# Side-chain edits in a minibinder against a plasmid stabilization protein

The target was a plasmid stabilization protein, with this sequence: MSRTVSFHEDAEDELNDAADFYDLESPGLGMSFLDDIQKAIEDIVLFPEAGPLTKGRVRRRVLRKFPYTVIYSLRETEIRILAVAHQKRRPFYWHERQ

The starting minibinder was: MRKYRIFIFIFPLGDGKDKFSLIVHISPREGKDGVPFESRSIVLHDIDRETVREELQKLAEEFKDYPEVQEAVKKALEKLEKL

Modelled complex:
């Protein structure tokens, strides 16, 4: 069964903001962050049920190199990225996202 | 010079039919130096390899003056050939 991938608008903003933050810290670091995000999403596509459930049908995938977690909803035909959450953010701040 | 931030994700559907999802997000970054603030997203599902290639090539032509987009498209095309 194949699934599509989509991003909540706020998750896109979080992705952009994090990449910008890392570029300010060091040139090229934003690109490294985006590479780590891409690998995390590829792993989610390959093994969508491997991510631990966090609340309801929402799952998480912790990044390998950066203190961020990809929050996603696994649906029958869709993987929806709800958040790109810094680990220090308030838990479940994304809970109203669909 | 970096004027845009671009994400290109290509996901094989894994059904043996050589089908993909393509997700592209482009936003102006770091200057807003007369470039409109609008972000642009392309989300295409269940498309074949040739369509992915065509969309990426269109993107490169539309943003031909932007090295960051050119490099991202080049990297994405190389990845597509390995999938």
């Amino acid at each position: 069964m194949s699934r599509t991938v989509s991003f909540h608008e706020d998750a896109e903003d979080e992705l952009n903001d994090a990449a910008d933050f890392y570029d300010l810290e060091s040139p090229g670091l934003g690109m490294s962050f985006l590479d780590d995000i891409q690998k995390a999403i590829e792993d989610i596509v390959l093994f969508p049920e491997a991510g631990p459930l966090t609340k309801g049908r929402v799952r998480r995938r912790v990044l390998r190199k950066f203190p961020y977690t990809v929050i996603y909803s696994l649906r029958e035909t869709e993987i929806r990225i709800l958040a790109v959450a810094h680990q220090k953010r308030r838990p479940f701040y994304w809970h109203e996202r669909q | 010079m970096r004027k845009y931030r671009i994400f290109i994700f290509i996901f094989p559907l894994g059904d043996g039919k050589d089908k993909f999802s393509l997700i592209v997000h482009i936003s102006p970054r770091e200057g807003k130096d007369g470039v409109p603030f609008e972000s642009r997203s392309i989300v295409l599902h269940d498309i074949d390899r040739e369509t992915v290639r065509e969309e990426l090539q269109k993107l490169a032509e539309e943003f031909k003056d932007y090295p960051e987009v050119q490099e991202a498209v080049k990297k994405a095309l190389e990845k597509l050939e390995k999938l």

Every structure and binding effect described here was computed rather than measured, so even the plausible ones remain predictions.

## The first strand and the target's nonpolar surface

With F9Y, the design was expected to be a weaker binder than the incumbent, the best design so far. On the binder's first strand, Phe9 had rested against the target's Phe7, Gln38 and Ile41. Tyrosine adds only a hydroxyl, yet the variant could not be placed reliably on the target. That polar tip may have lacked room or a hydrogen-bond partner.

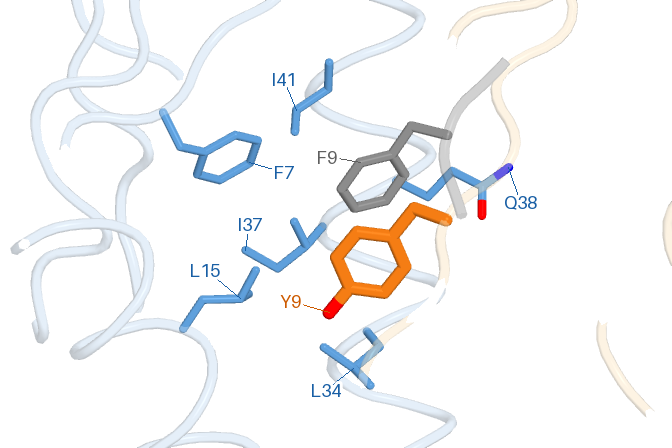
F9Y near target Phe7, Leu15, Leu34, Ile37, Gln38 and Ile41, with the old side chain gray, the new one orange and target residues blue. In every panel, a dashed line is a polar contact in that particular model; only those that persist from model to model count as bonds in the text.

F11K was also expected to give a weaker binder. Further along the same strand, Phe11 had covered target Val5, Ile41, Glu42 and Val45, and with lysine there the binding geometry became uncertain. Although Glu42 offered an opposite charge, the patch was mostly nonpolar, and burying a charge there would probably be costly.

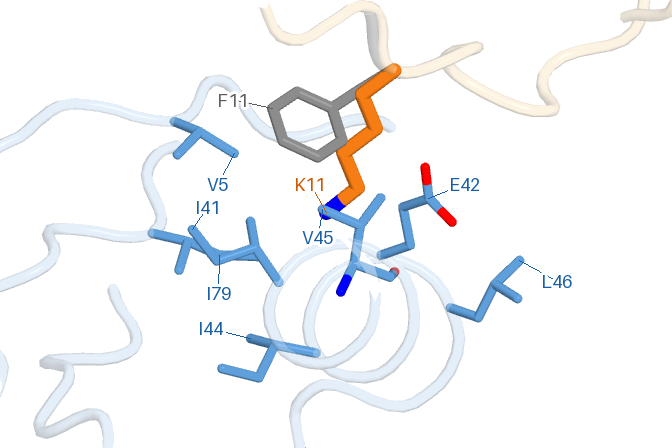
F11K laid onto the earlier design's pose, near target Val5, Ile41, Glu42, Ile44, Val45, Leu46 and Ile79.

A weaker binder was the expectation for F11M too, and no dependable complex emerged. Methionine is hydrophobic, so that property alone did not seem enough for this patch. Its flexible chain may have been a poor substitute for a firmly shaped ring.

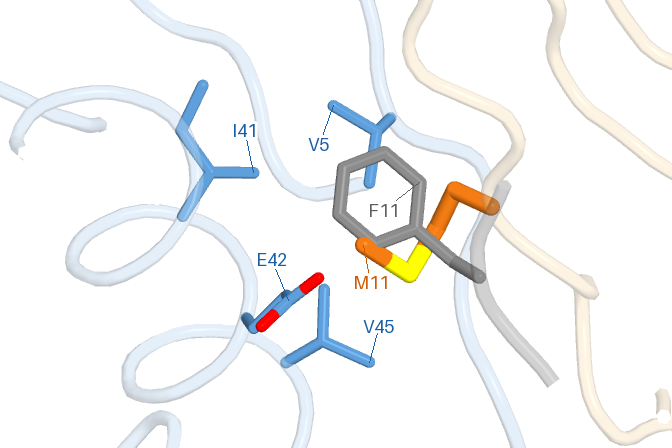
F11M beside target Val5, Ile41, Glu42 and Val45.

The F11E variant was expected to be a weaker binder, again without a convincing fit to the target. Glutamate would have put a negative charge among the nonpolar side chains that Phe11 had covered, and near target Glu42. Neither sign of charge appeared to suit this position.

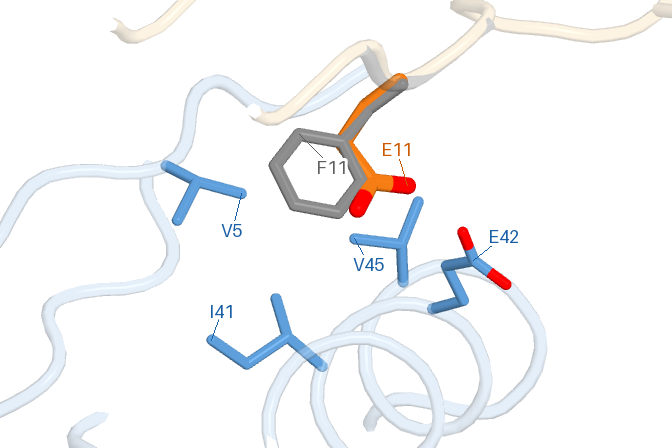
F11E overlaid on the earlier design's pose, with target Val5, Ile41, Glu42 and Val45.

## Around the target helix bearing Asn16 and Asp20

R29N was expected to make the design a weaker binder. From a binder loop, Arg29 had lain against target Asn16 and formed salt bridges with Asp17 and Asp20. Asparagine is shorter and neutral, so it could not keep those charge pairs, which may explain why the variant's position on the target was unresolved.

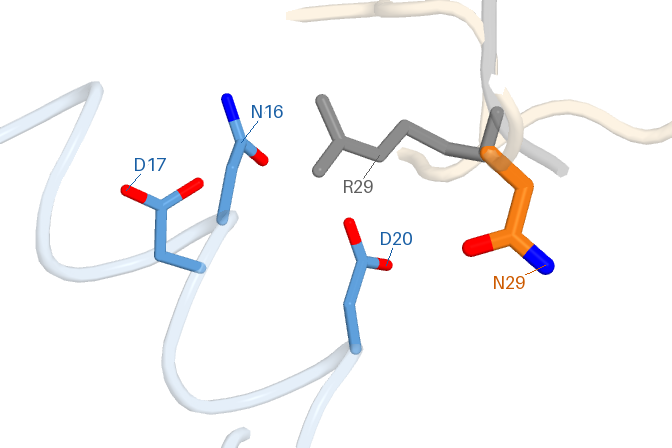
R29N placed on the earlier design's pose, facing target Asn16, Asp17 and Asp20.

F7M left predicted binding about where it was. On the first strand, binder Phe7 had touched target Leu15, and methionine reached both Leu15 and Leu34. Hydrogen bonds also appeared from the binder's Ile8 backbone to target Gln38 and from binder His25 to target Glu12. These additions brought no clear advantage, so the edit was set aside.

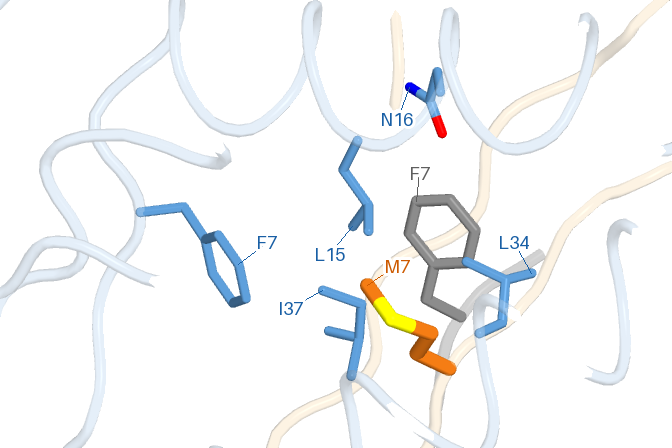
F7M among target Phe7, Leu15, Asn16, Leu34 and Ile37.

## The first strand's ring and charge

The design carrying F9W was expected to be a weaker binder, and its docking could not be trusted. Tryptophan offered a larger ring to target Phe7, Gln38 and Ile41. Like tyrosine, it adds both bulk and a polar group, suggesting that the space around binder Phe9 was snug and preferred a plain hydrocarbon.

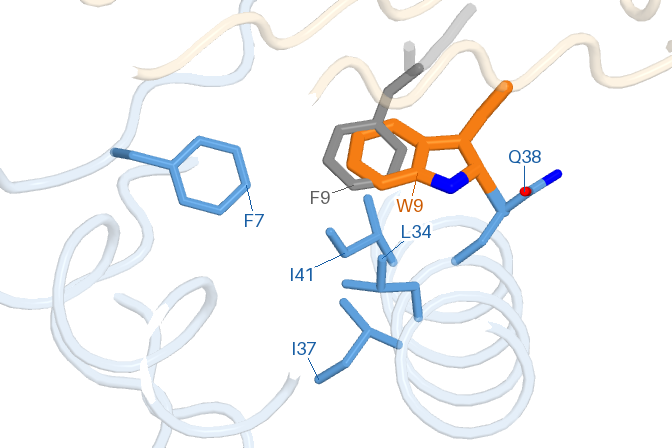
F9W surrounded by target Phe7, Leu34, Ile37, Gln38 and Ile41.

For R5L, the expectation was a weaker binder. Binder Arg5 had done double duty, leaning on target Ala19 and Leu34 while forming salt bridges with Asp20 and Asp23. Leucine could supply nonpolar surface but no charge, and no reliable arrangement was found. As with Arg29, pairing with the target's aspartates probably mattered.

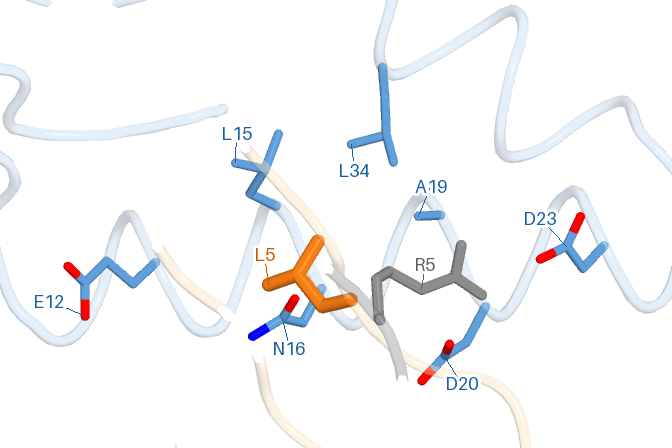
R5L superposed on the earlier design's pose, with target Glu12, Leu15, Asn16, Ala19, Asp20, Asp23 and Leu34.

## The second and third strands

S27Y was expected to be neither a stronger nor a weaker binder. Ser27, on the binder's second strand, had only grazed target Asn16, whereas the larger tyrosine lay against it. The binder shifted, and its Phe9 picked up target Leu15. The extra contact brought no evident benefit, and serine stayed.

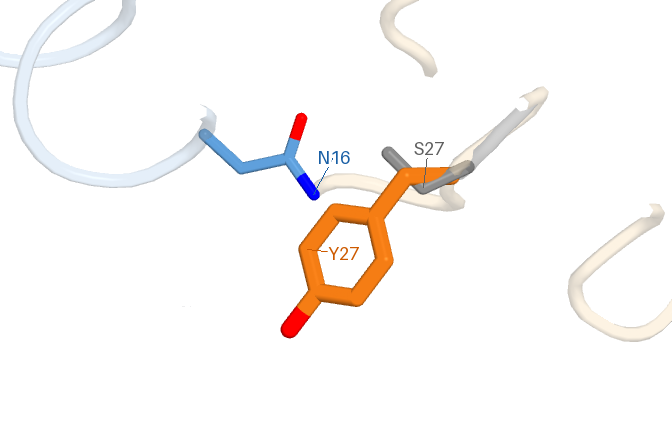
S27Y next to target Asn16.

S41G gave a design expected to be a weaker binder, with no well-defined placement. Ser41, on the binder's third strand, had made no consistent contact with the target, so the contacts did not explain this result. Glycine is very flexible and generally disfavored in strands, and it may have loosened the sheet.

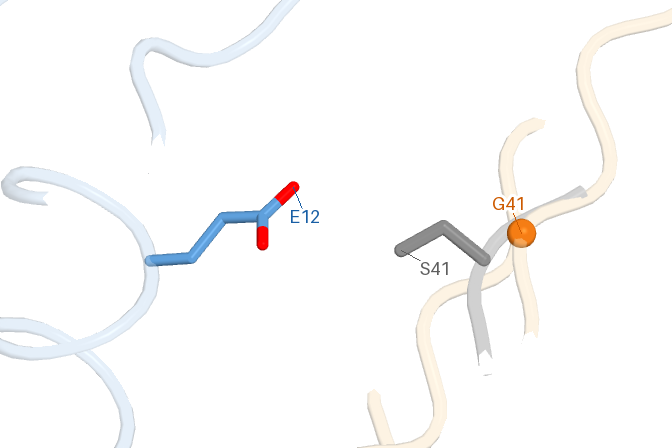
S41G near target Glu12.

S21P was likewise expected to yield a weaker binder, and its orientation on the target was unclear. Ser21, on the binder's second strand, had no lasting target contact to lose. The cause may have been structural, since proline restricts the backbone and lacks the amide hydrogen used in strand pairing.

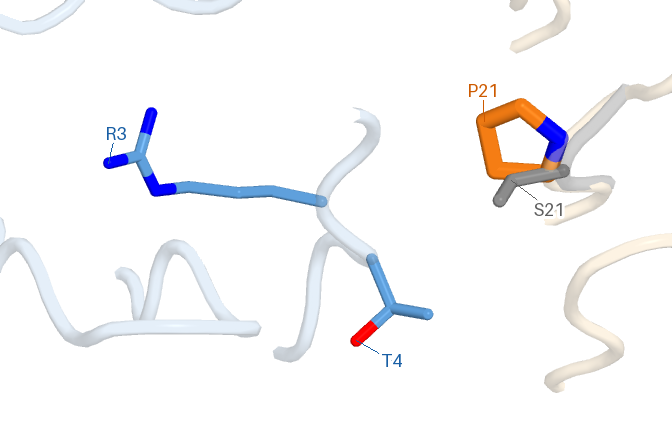
S21P mapped onto the earlier design's pose, near target Arg3 and Thr4.

## Along the target helix from Met31 to Val45

K75R was expected to be a much stronger binder, and it became the incumbent. On the binder's second helix, Lys75 had formed a salt bridge with target Asp35, while arginine lay against target Met31 instead. Elsewhere, binder Phe9 reached target Ile37, and target Gln38 gained a hydrogen bond with the binder's Ile10 backbone and contact with binder Lys79. Arginine keeps the charge but ends in a broad, flat group, which may have helped seat the binder along this helix.

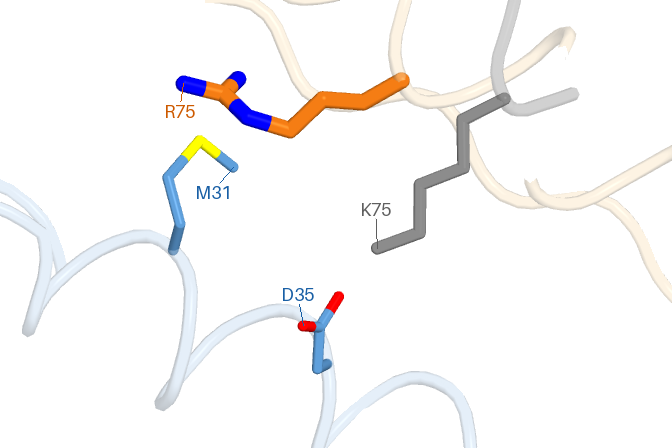
K75R beside target Met31 and Asp35.

Added to that incumbent, F11I was expected to make a far stronger binder still, and it was kept. Phe11 now lay against target Gln38, Ile41 and Glu42, and isoleucine held those contacts while adding Val45. Binder Phe9 also met target Ile41, binder Pro12 settled against Glu42, and binder Lys79 formed a salt bridge with Asp35.

Isoleucine is uncharged, unlike lysine and glutamate, and its β-branched shape is stiffer than methionine's and well suited to strands. Being smaller than phenylalanine, it may also have let its neighbors approach more closely. The earlier substitutions here lacked K75R, however, so the comparison was imperfect.

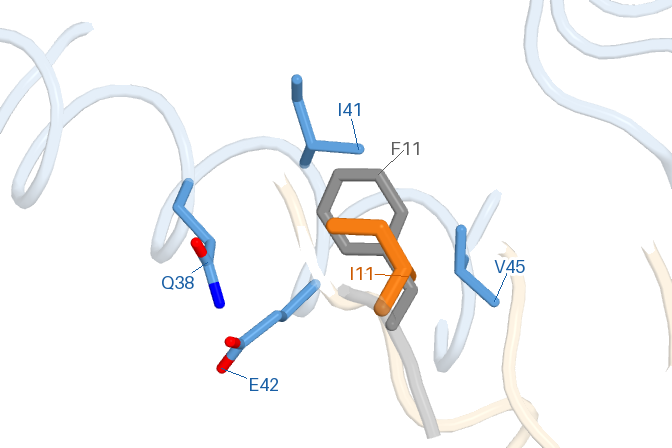
F11I against target Gln38, Ile41, Glu42 and Val45.

## Near the target's Glu12 and Asn16

F7Y was expected to bind about as well as the incumbent. Binder Phe7 had touched target Leu15 and Leu34, and tyrosine kept both while contacting and hydrogen bonding to Glu12. Binder His25 also bonded to Glu12. Meanwhile, binder Arg5 gained a salt bridge with target Asp17 but lost its hold on Ala19 and Asp23. Gains and losses may have canceled, and phenylalanine remained.

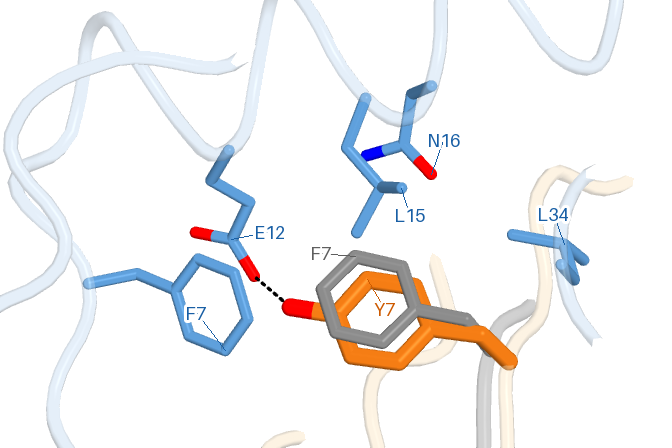
F7Y among target Phe7, Glu12, Leu15, Asn16 and Leu34.

With H25N, the design was expected to be a stronger binder and took over as incumbent. His25, on the binder's second strand, had pressed against target Glu12 and hydrogen bonded to Asn16. Asparagine bonded to both, and binder Phe7 gained contact with the same pair. Binder Arg5 formed a salt bridge with target Asp17, while losing its contacts with Ala19 and its packing against Asp20. A compact amide, able to donate and accept hydrogen bonds, plausibly matched this polar spot better than a ring.

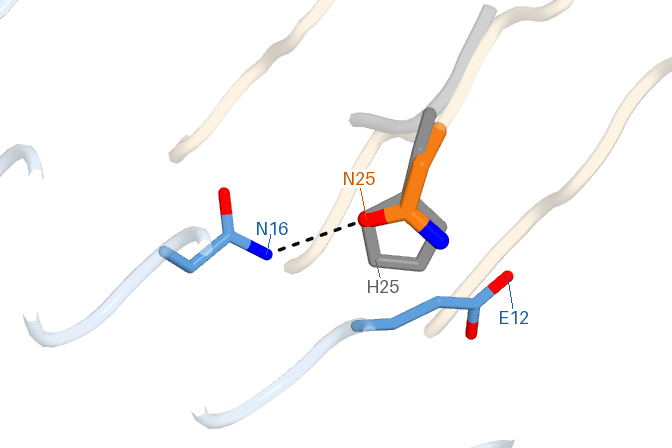
H25N facing target Glu12 and Asn16.

## The loop after the first strand

Expected binding was essentially unchanged by G14P. The binder's Gly14 had just brushed target Leu46, whereas proline rested on Val45, and binder His45 gained a hydrogen bond to the backbone of target Ser2. Proline can stiffen a loop, but it offered no clear advantage here and was not retained.

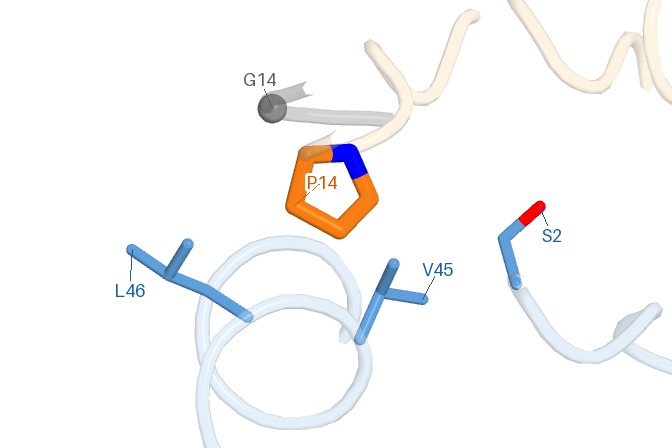
G14P near target Ser2, Val45 and Leu46.

## What this target wants from a binder

The best design overall carried F11I/H25N/K75R. It was expected to be a much stronger binder than the starting design, and its interface was predicted with confidence.

Its sequence was: MRKYRIFIFIIPLGDGKDKFSLIVNISPREGKDGVPFESRSIVLHDIDRETVREELQKLAEEFKDYPEVQEAVKRALEKLEKL

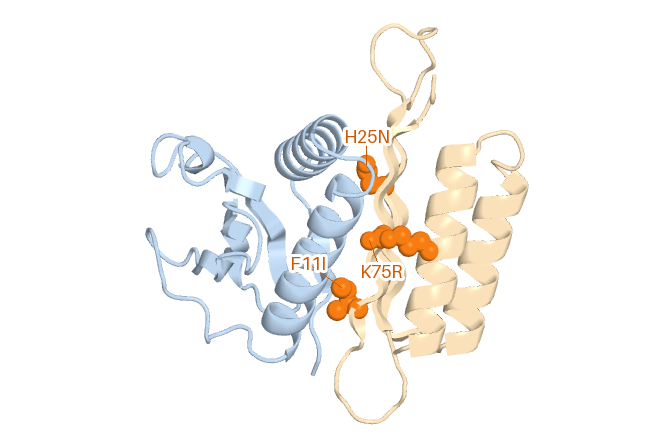
The whole final complex, with the target pale blue, the binder pale orange and the side chains that differ from the start as orange spheres.

The predictions favored a well-fitted nonpolar core on the binder's first strand. Phe9 sat among target Phe7, Leu15, Leu34, Ile37, Gln38 and Ile41, while compact, branched Ile11 covered the stretch from Gln38 to Val45. Between them, the Ile10 backbone hydrogen bonded to target Gln38. Binder position 7 was more forgiving, with phenylalanine, methionine and tyrosine faring similarly.

Around that core, they favored positive side chains facing the target's aspartates. Binder Arg5 paired with Asp17 and Asp20, Arg29 with Asp20, and Lys79 with Asp35. In the final complex, binder Arg75 also reached Asp35, while lying against target Met31 and bonding to its backbone. Small polar side chains suited target Glu12, which hydrogen bonded with binder Asn25 and Ser41, with Asn25 also engaging target Asn16.

The predictions argued against larger rings at binder position 9, charged or flexible side chains at 11, and giving up the arginines at 5 and 29. They also disfavored proline at 21 and glycine at 41, both within strands. Added contacts at 7, 14 and 27 made little difference, so a new contact alone was not a sign of stronger predicted binding.